# Mutating a minibinder against a universal stress protein

The target is a universal stress protein from Halobacteria.

Target sequence: MYQDVLIPTDGSDGTRRSIEHGLAIAEQFDATVHALSIVPEGPLGTLEAEEATPAAYRAVERVQLEAEAAGVDVVTAVEHGVPHEEILAYIDAHDIEMVVMGTQGRTGIDRVLMGSVTERVVRMSDTPVVTVRLTEDLRIEDADEAERLARDALAAEDHDREAPLSEQPHRTSASWIVPFDLGDERVHVHVDAVSRETRVARPPR

Starting binder sequence: SNEELFVFLEKGGFFDFIKKFLLGLSDDIKISYDPEDPDIVEVSFYEKNQLIASLFFPRKLVEKAEKNN

Predicted starting complex, target first:
């Protein structure tokens, strides 16, 4: 029934959760994911045209890489135009059966609203739309929780769970960085504030 | 009636995954209709009184499921 799932993306953090949900849905139904990014046209588009097109290709490439890693079939597309118009046209042209969207857009202003693009797609499409919100309750806001997850990651890679911190844990926009002193080296554990995935890395010199 | 709508969504097939995934993250569900367009159904998923996700679909999908049952 659901063979084609559309995930519009602009590469922002606001679309990260919609990508995760869309890939999980597609895997469940053995469906193809359509990763679509729109290069905006109009007054604002002219000032950003040189960077906007490469950014759109990078955005769909990210979804492609994640889909391939998950074993999910993917089709990528970049279109030029008004975002909600191009999304609706894509839905019709490709018989899209479900859309997965975030509720935040490219700028922080969009997070105050559901996002005019998302709202227009919901109201104008006959196709089911899953909207995903990034809320503070889903994020790791506690350094102690981030440290606990980071210590689990150390143990999973056969390091000493009880290694001392070399610095206080600190937050980026998307992650916690938890630095450890292993004696003969230092490592940083990156903890994604939303997905809780961990990555052990060596700091740059 | 909310339970009846839930049963119709469950019989739709694709909602089994969405229901399990979003219910695994949520502690409350509300079903409503868009006040500006009553042909749109919203199923809202909450965690700690915060909206975490919504599913929007045309009301006619429920009506089609009833006919196919």
């Amino acid at each position: 029934m659901y063979q084609d799932v559309l995930i519009p993306t602009d590469g922002s953090d606001g679309t990260r959760r919609s990508i995760e949900h869309g890939l999980a849905i597609a895997e469940q139904f053995d469906a193809t994911v359509h990763a679509l990014s729109i290069v905006p046209e109009g007054p604002l588009g002219t000032l950003e045209a040189e960077e906007a097109t490469p950014a759109a290709y990078r955005a769909v490439e990210r979804v492609q890489l994640e889909a391939e890693a998950a074993g999910v079939d993917v089709v990528t597309a970049v279109e030029h135009g008004v975002p909600h118009e191009e999304i609706l046209a894509y839905i019709d042209a490709h018989d899209i059966e479900m859309v997965v969207m975030g509720t935040q857009g490219r700028t922080g202003i969009d997070r105050v609203l559901m996002g005019s693009v998302t709202e227009r797609v919901v109201r104008m499409s006959d196709t089911p739309v899953v909207t995903v919100r990034l809320t503070e309750d889903l994020r790791i806001e506690d350094a102690d929780e981030a440290e606990r997850l980071a210590r689990d990651a150390l143990a999973a890679e056969d390091h000493d769970r009880e290694a001392p911190l070399s610095e206080q844990p600190h937050r980026t926009s998307a992650s916690w960085i938890v630095p450890f002193d292993l004696g003969d080296e230092r490592v940083h554990v990156h903890v994604d504030a939303v997905s809780r995935e961990t990555r052990v890395a060596r700091p740059p010199r | 009636s909310n339970e009846e709508l839930f049963v119709f969504l469950e019989k739709g097939g694709f909602f089994d995954f969405i229901k399990k995934f979003l219910l695994g993250l949520s502690d409350d569900i509300k079903i409503s209709y868009d006040p500006e367009d009553p042909d749109i159904v919203e199923v809202s998923f909450y965690e700690k009184n915060q909206l975490i996700a919504s599913l929007f679909f045309p009301r006619k999908l429920v009506e089609k499921a009833e006919k196919n049952n």

All structures and binding effects described here come from computation rather than measurement.

## 1. F14Y

The first mutant adds a hydroxyl to binder Phe14, a helix 2 residue resting against target Tyr2, Met98 and Pro128. The predicted interface is likely about as good as the original, so the starting design remains the current lead.

Tyr14 keeps two of those partners but loses Met98. The binder shifts, trading contacts elsewhere, and the hydroxyl appears to bring no net benefit.

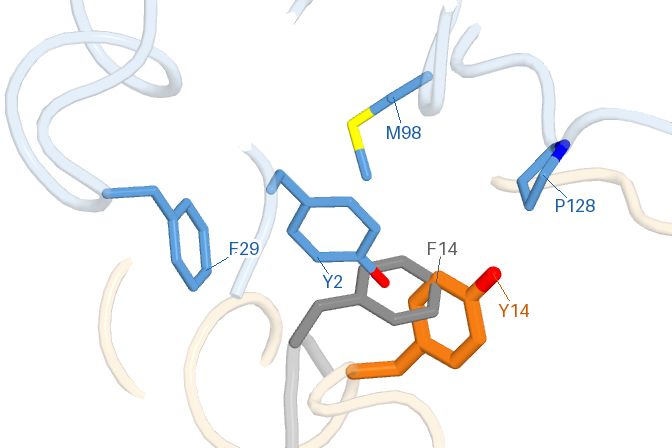
F14Y, with the old side chain gray, the new one orange, and target Tyr2, Phe29, Met98 and Pro128 blue. Only one of the repeated predictions is pictured each time, with dashes for its possible hydrogen bonds; the text goes by what most predictions agree on, which may be fewer bonds.

## 2. G13Y, D34Y, A53K, K60Y

Binder Asp34 and Lys60 form salt bridges with target Arg123 and Asp126, respectively. Binder Gly13 grazes target Phe29, and Ala53 grazes target Thr131 and Val132. The model suggests that replacing all four lowers affinity, and the current lead stays.

The mutant cannot be placed reliably on the target. Removing two charged partners or enlarging two small residues could each be responsible.

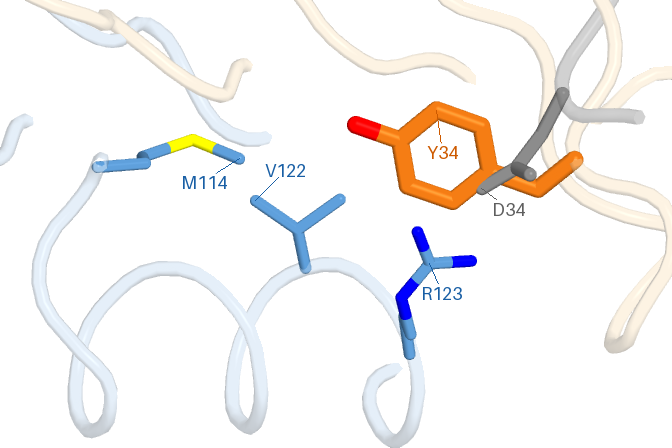
D34Y near target Met114, Val122 and Arg123, with the mutant laid onto the earlier pose.

## 3. F14M, P58R

Binder Phe14, against target Tyr2, Met98 and Pro128, becomes methionine, while Pro58 in strand 3, against target Asp126, becomes arginine. Relative to the current lead, the pair strengthens the predicted association, and both mutations are carried forward.

Met14 still touches target Tyr2 and Pro128. Arg58 keeps the contact with target Asp126, adds a salt bridge to it, and hydrogen-bonds to the target backbone at Arg123 and Ser125. This network is a plausible source of the gain, although this mutant cannot separate the two mutations.

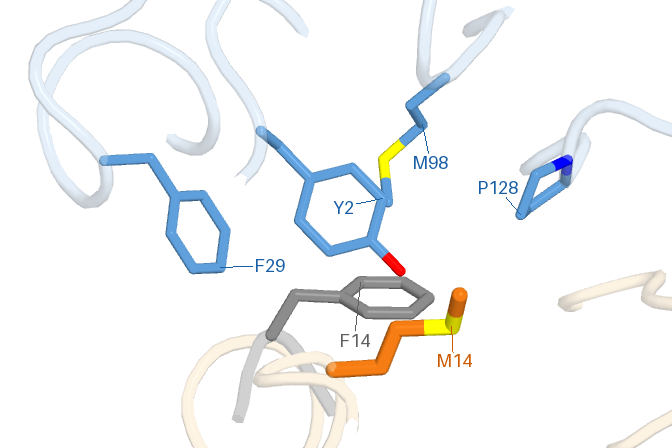
F14M beside target Tyr2, Phe29, Met98 and Pro128.

## 4. E36A

Glu36, in a binder loop, forms a salt bridge with target Arg123. The E36A form is predicted to perform better than the current lead and takes its place.

Ala36 only brushes Arg123, while binder Met14 exchanges target Pro128 for Val5. These contacts do not readily explain the gain. Perhaps, with binder Asp34 and Asp37 nearby, another acid costs more in repulsion and lost hydration than its salt bridge returns.

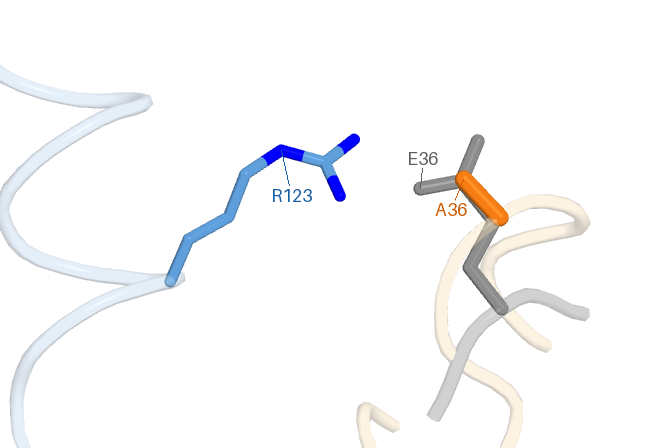
E36A beside target Arg123.

## 5. R58H

Histidine replaces binder Arg58, which engages target Asp126 and the backbone of Arg123 and Ser125. Predicted affinity decreases sharply from that of the current lead, so arginine stays.

His58 retains only the hydrogen bond to Ser125. Being shorter and mostly uncharged, it probably cannot serve an acid and two backbone groups at once.

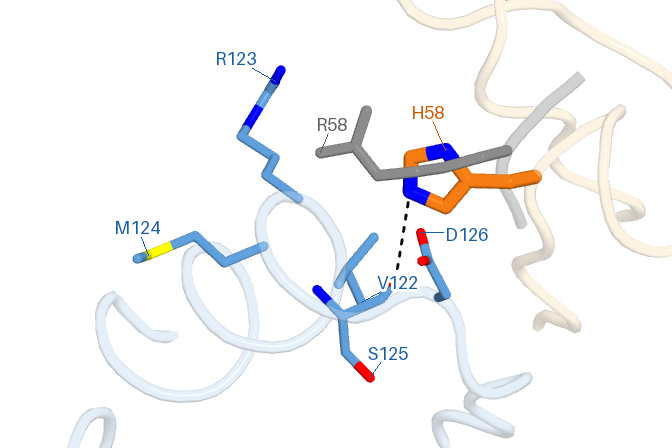
R58H beside the target stretch from Val122 to Asp126.

## 6. F15Y, K30M, E42R, R58D

Binder Phe15, Lys30 and Glu42 have no persistent target contacts, whereas Arg58 pairs with target Asp126. In summary, changing all four is a large predicted setback, and none of the mutations is kept.

The first three positions remain out of contact. Asp58 puts a negative charge near Asp126, the binder shifts, and its Lys60 loses a salt bridge to that same acid. Repulsion is a likely contributor, though the other mutations may matter too.

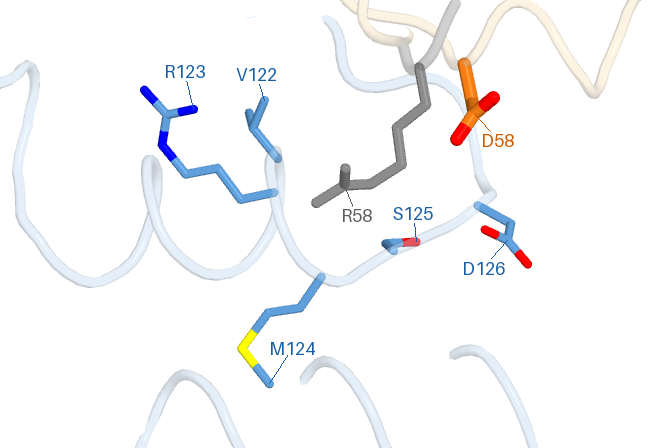
R58D with target residues Val122 through Asp126.

## 7. R58P

This mutant returns binder Arg58, the partner of target Arg123, Ser125 and Asp126, to proline. Its modelled interface is likely far worse than that of the current lead, which is retained.

Pro58 rests on Asp126 in a shifted pose, without the salt bridge or hydrogen bonds. The reversion isolates the benefit of arginine and suggests that its polar network matters more than simply occupying the site.

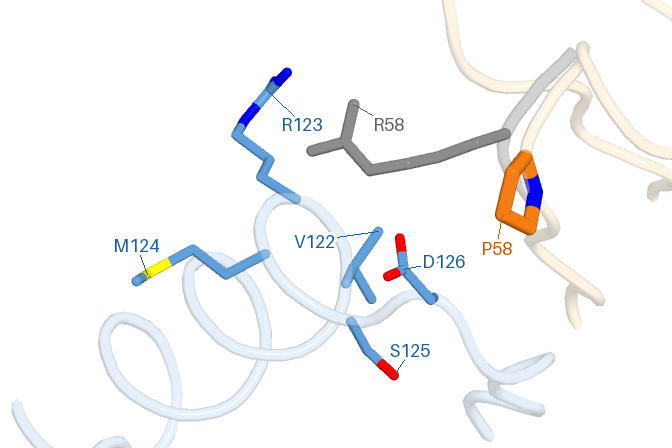
R58P next to target Val122, Arg123, Met124, Ser125 and Asp126.

## 8. M14F

Binder Met14, now lying against target Gln3, Val5, Phe29 and Met98, reverts to phenylalanine. The model suggests that M14F leaves affinity lower than before, so methionine stays.

The ring returns to target Tyr2, Met98 and Pro128. Methionine thus has value of its own in this background, perhaps because a flexible chain fits this surface more easily than a rigid ring.

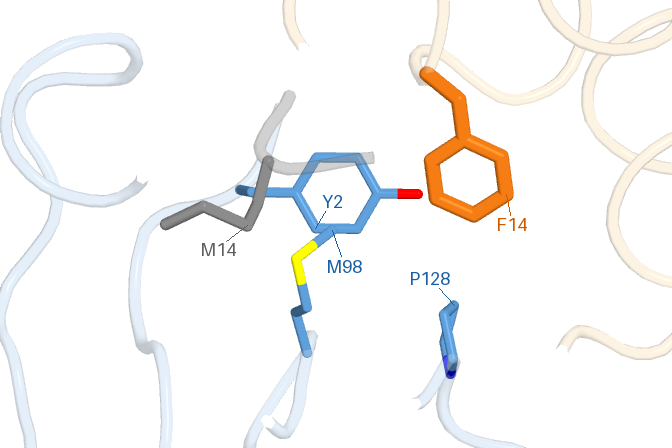
M14F near target Tyr2, Met98 and Pro128, with the old binder laid onto the new pose.

## 9. Y46H, F56L

Binder Tyr46 in strand 2 has no lasting target contact. Phe56 in strand 3 lies against target Met114, Val122 and Thr131 and pairs its backbone with target Val129. The two mutations greatly weaken the predicted association relative to the current lead and are dropped.

His46 stays out of contact. Leu56 loses Met114, and binder Arg58 loses its hydrogen bond to target Ser125. Leucine may be too small to span this patch, although Y46H could contribute indirectly.

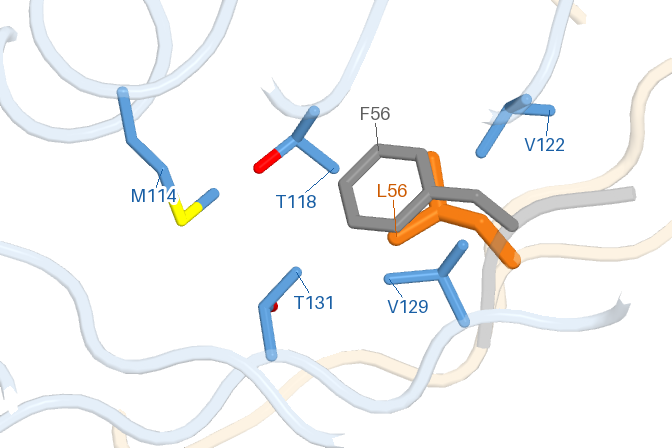
F56L among target Met114, Thr118, Val122, Val129 and Thr131.

## 10. M14L, F17Y, L22D, F56D

In binder helix 2, Met14 contacts target Gln3, Val5, Phe29 and Met98, while Phe17 and Leu22 skim target Phe29 and Val130, respectively. Binder Phe56 covers target Met114, Val122 and Thr131. This mutant is predicted to perform far worse than the current lead and is discarded.

In the shifted complex, Tyr17 leans on target Phe29, but Leu14 and Asp22 make no stable contact, and Asp56 loses target Met114 and Thr131. Placing acids near nonpolar surfaces is probably costly, though no single mutation can be blamed.

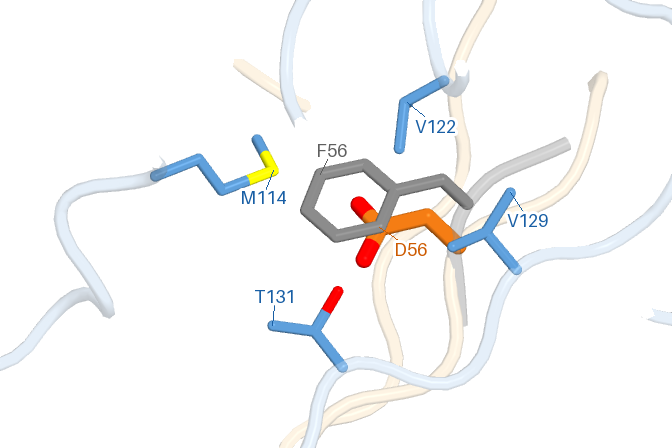
F56D facing target Met114, Val122, Val129 and Thr131.

## 11. M14F, F17K, V41I, A53P

Binder Met14 sits against target Gln3, Val5, Phe29 and Met98, and Phe17 grazes target Phe29. Binder Val41 has no regular partner, while Ala53 lightly touches target Thr131 through Arg133. With all four changed, computed affinity falls steeply, and the current lead stands.

Phe14 meets target Tyr2 and Pro128, Lys17 rests on target Phe29, and Ile41 remains out of contact. The binder shifts, and its Ile52 loses a backbone hydrogen bond to target Arg133. Among several possible causes, Pro53 may distort the pairing strand, since proline constrains the backbone and lacks an amide hydrogen.

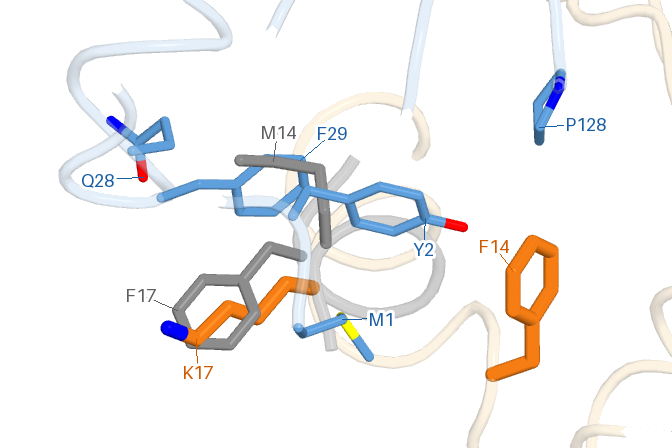
M14F and F17K near target Met1, Tyr2, Gln28, Phe29 and Pro128, with the old binder laid onto the new pose.

## 12. F56R

Arginine replaces binder Phe56 over target Met114, Val122 and Thr131. The prediction amounts to a major setback, so phenylalanine is kept.

In a shifted pose, Arg56 holds target Val122 and the backbone bond to Val129, but loses the other two partners and approaches the like charge of target Arg123. Together with the leucine and aspartate mutants, this suggests that the site favors a large, uncharged side chain.

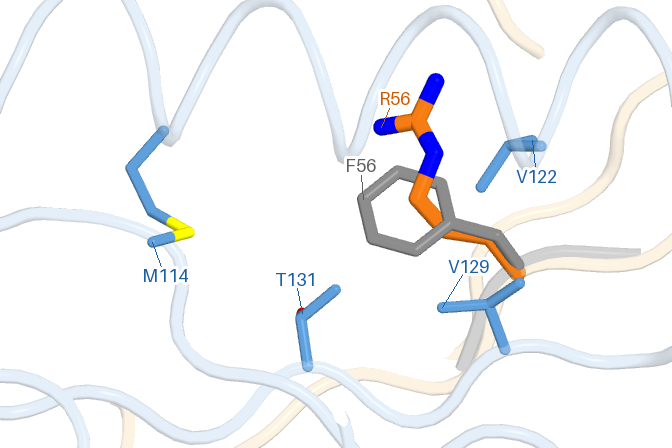
F56R facing target Met114, Val122, Val129 and Thr131.

## 13. A36I

Binder Ala36, scarcely touching target Arg123, grows to isoleucine. The predicted interface is likely equal to that of the current lead, so alanine remains.

Ile36 now lies against Arg123, with no evident gain. Lacking the acid seems to matter more here than the size of its nonpolar replacement.

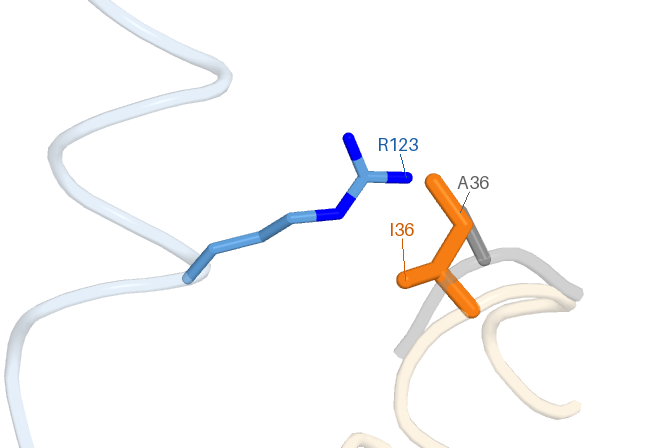
A36I beside target Arg123.

## 14. S54R

Binder Ser54 in strand 3, whose backbone pairs with target Thr131, becomes arginine. The model suggests that affinity ends up lower than before, and the mutation is dropped.

The backbone bond survives, but binder Leu51 loses target Arg133, and binder Met14 exchanges target Val5 for Pro128. The long side chain gains no partner and may disturb neighboring packing.

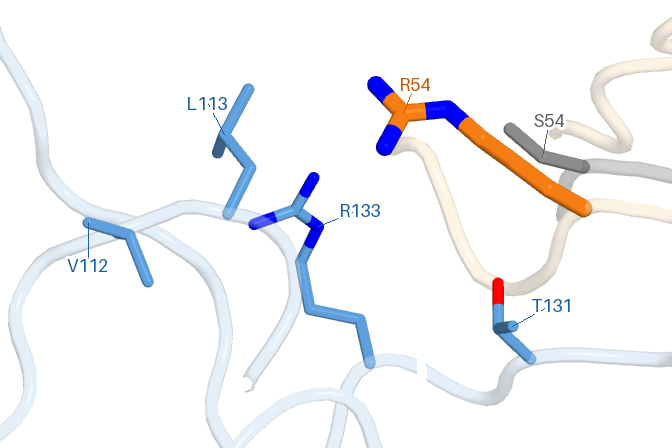
S54R near target Val112, Leu113, Thr131 and Arg133.

## 15. F15L, I18V, L22Y, A36I

In binder helix 2, Phe15 has no stable target contact, Ile18 touches target Ile25 and Met98, and Leu22 skims target Val130. Binder Ala36 brushes target Arg123. Together, the four mutations strengthen the predicted association, and this mutant becomes the current lead.

Tyr22 lies against target His21 and hydrogen-bonds to it, Ile36 contacts Arg123, and Leu15 and Val18 have no steady partners. As the binder shifts, its Phe17 gains target Tyr2 and Met98, while its Ile52 loses the backbone bond to target Arg133. The tyrosine and a reseated helix plausibly explain the gain, since A36I alone is neutral, but none of the helix mutations is isolated.

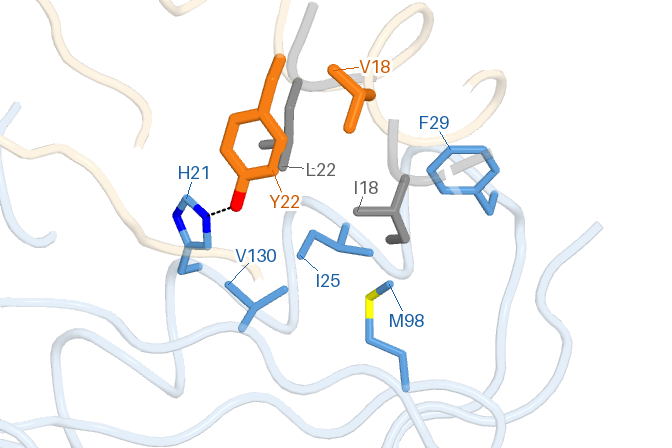
L22Y and I18V with target His21, Ile25, Phe29, Met98 and Val130.

## 16. I36E, E47S, Q50H, A53K

Binder Ile36 rests on target Arg123, and Ala53 now touches target His21. Binder Glu47 and Gln50 lack consistent contacts. Following these four mutations, expected affinity decreases greatly, leaving the current lead in place.

Glu36 restores the salt bridge to Arg123, Lys53 still touches His21, and Ser47 and His50 stay unengaged. The pose shifts, but the contacts alone do not explain the loss. The acid disfavored earlier and crowding by lysine are both candidates.

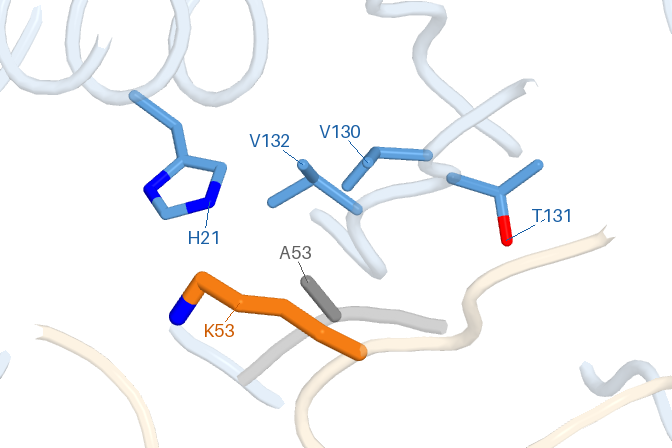
A53K beside target His21, Val130, Thr131 and Val132.

## 17. A53N

Binder Ala53, against target His21, changes alone to asparagine. The computed result is a large setback, so alanine stays.

Asn53 contacts target Val132 instead. The binder moves, its Phe17 losing target Tyr2 and its Lys20 losing target Phe29, although its Phe57 and Leu61 gain target Pro128. A larger, polar residue here probably interferes with seating the helix and strand together.

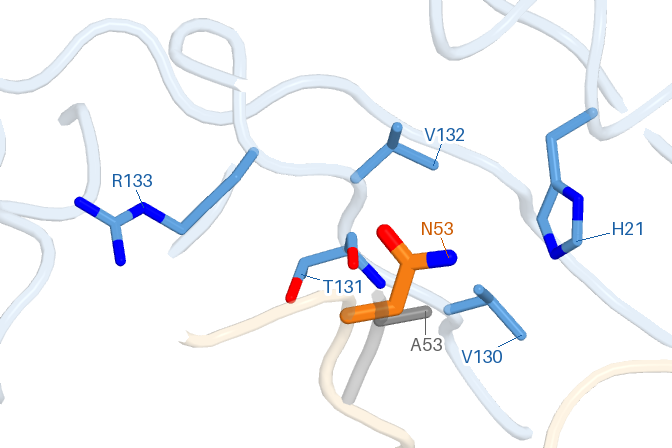
A53N with target His21 and Val130 through Arg133.

## 18. M14F, A53P

Binder Met14 touches target Tyr2 and Pro128, and Ala53 touches target His21. With phenylalanine and proline in their places, the predicted interface is likely far worse than that of the current lead, and neither is kept.

The pose shifts and Phe14 loses Tyr2, while Pro53 still meets His21. Phenylalanine is unfavorable alone in mutant 8, and proline may add strain in the strand, but their shares are unresolved.

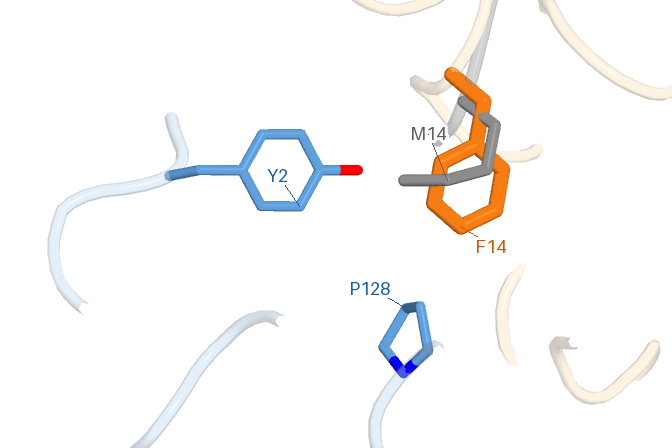
M14F near target Tyr2 and Pro128, with the old binder laid onto the new pose.

## The final design and what the target favors

The best design is mutant 15, which carries F14M, F15L, I18V, L22Y, E36I and P58R relative to the start. It is predicted to bind far better than the starting binder, and its interface is modelled with confidence.

Final binder sequence: SNEELFVFLEKGGMLDFVKKFYLGLSDDIKISYDPIDPDIVEVSFYEKNQLIASLFFRRKLVEKAEKNN

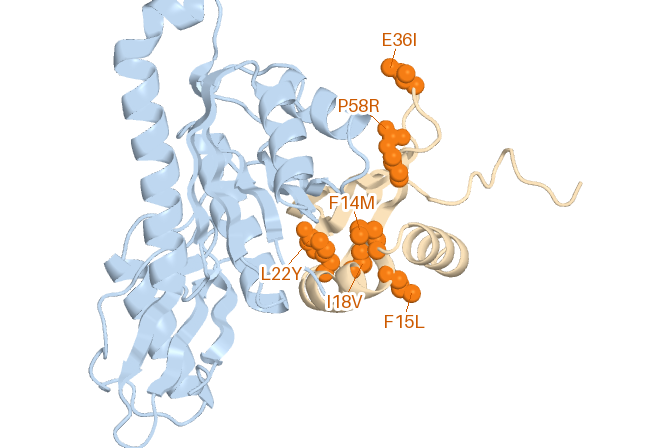
The final complex, with the target pale blue, the binder pale orange and side chains that differ from the start as orange spheres.

The predictions favor a binder whose strand 3 pairs with the target backbone, Ser54 with target Thr131 and Phe56 with target Val129. Single mutations strongly support three side chains on this strand: a small Ala53 against target His21, an aromatic Phe56 over target Met114, Val122 and Thr131, and Arg58 reaching target Asp126 and the adjacent backbone.

On binder helix 2, they favor a flexible Met14 near target Tyr2 and Pro128. Binder Phe17 and Phe21 cover the surface around target Ile25, and Tyr22 bonds to target His21, although these three are not tested individually. Near target Arg123, the favored binder keeps the Asp34 salt bridge and Ile40 contact, with alanine or isoleucine at position 36.

The predictions disfavor binder glutamate at 36, phenylalanine at 14, asparagine at 53, arginine at 54 or 56, and every tested replacement of Arg58. Lysine or proline at 53 and leucine or aspartate at 56 also look best avoided, though that evidence comes only from combined mutations.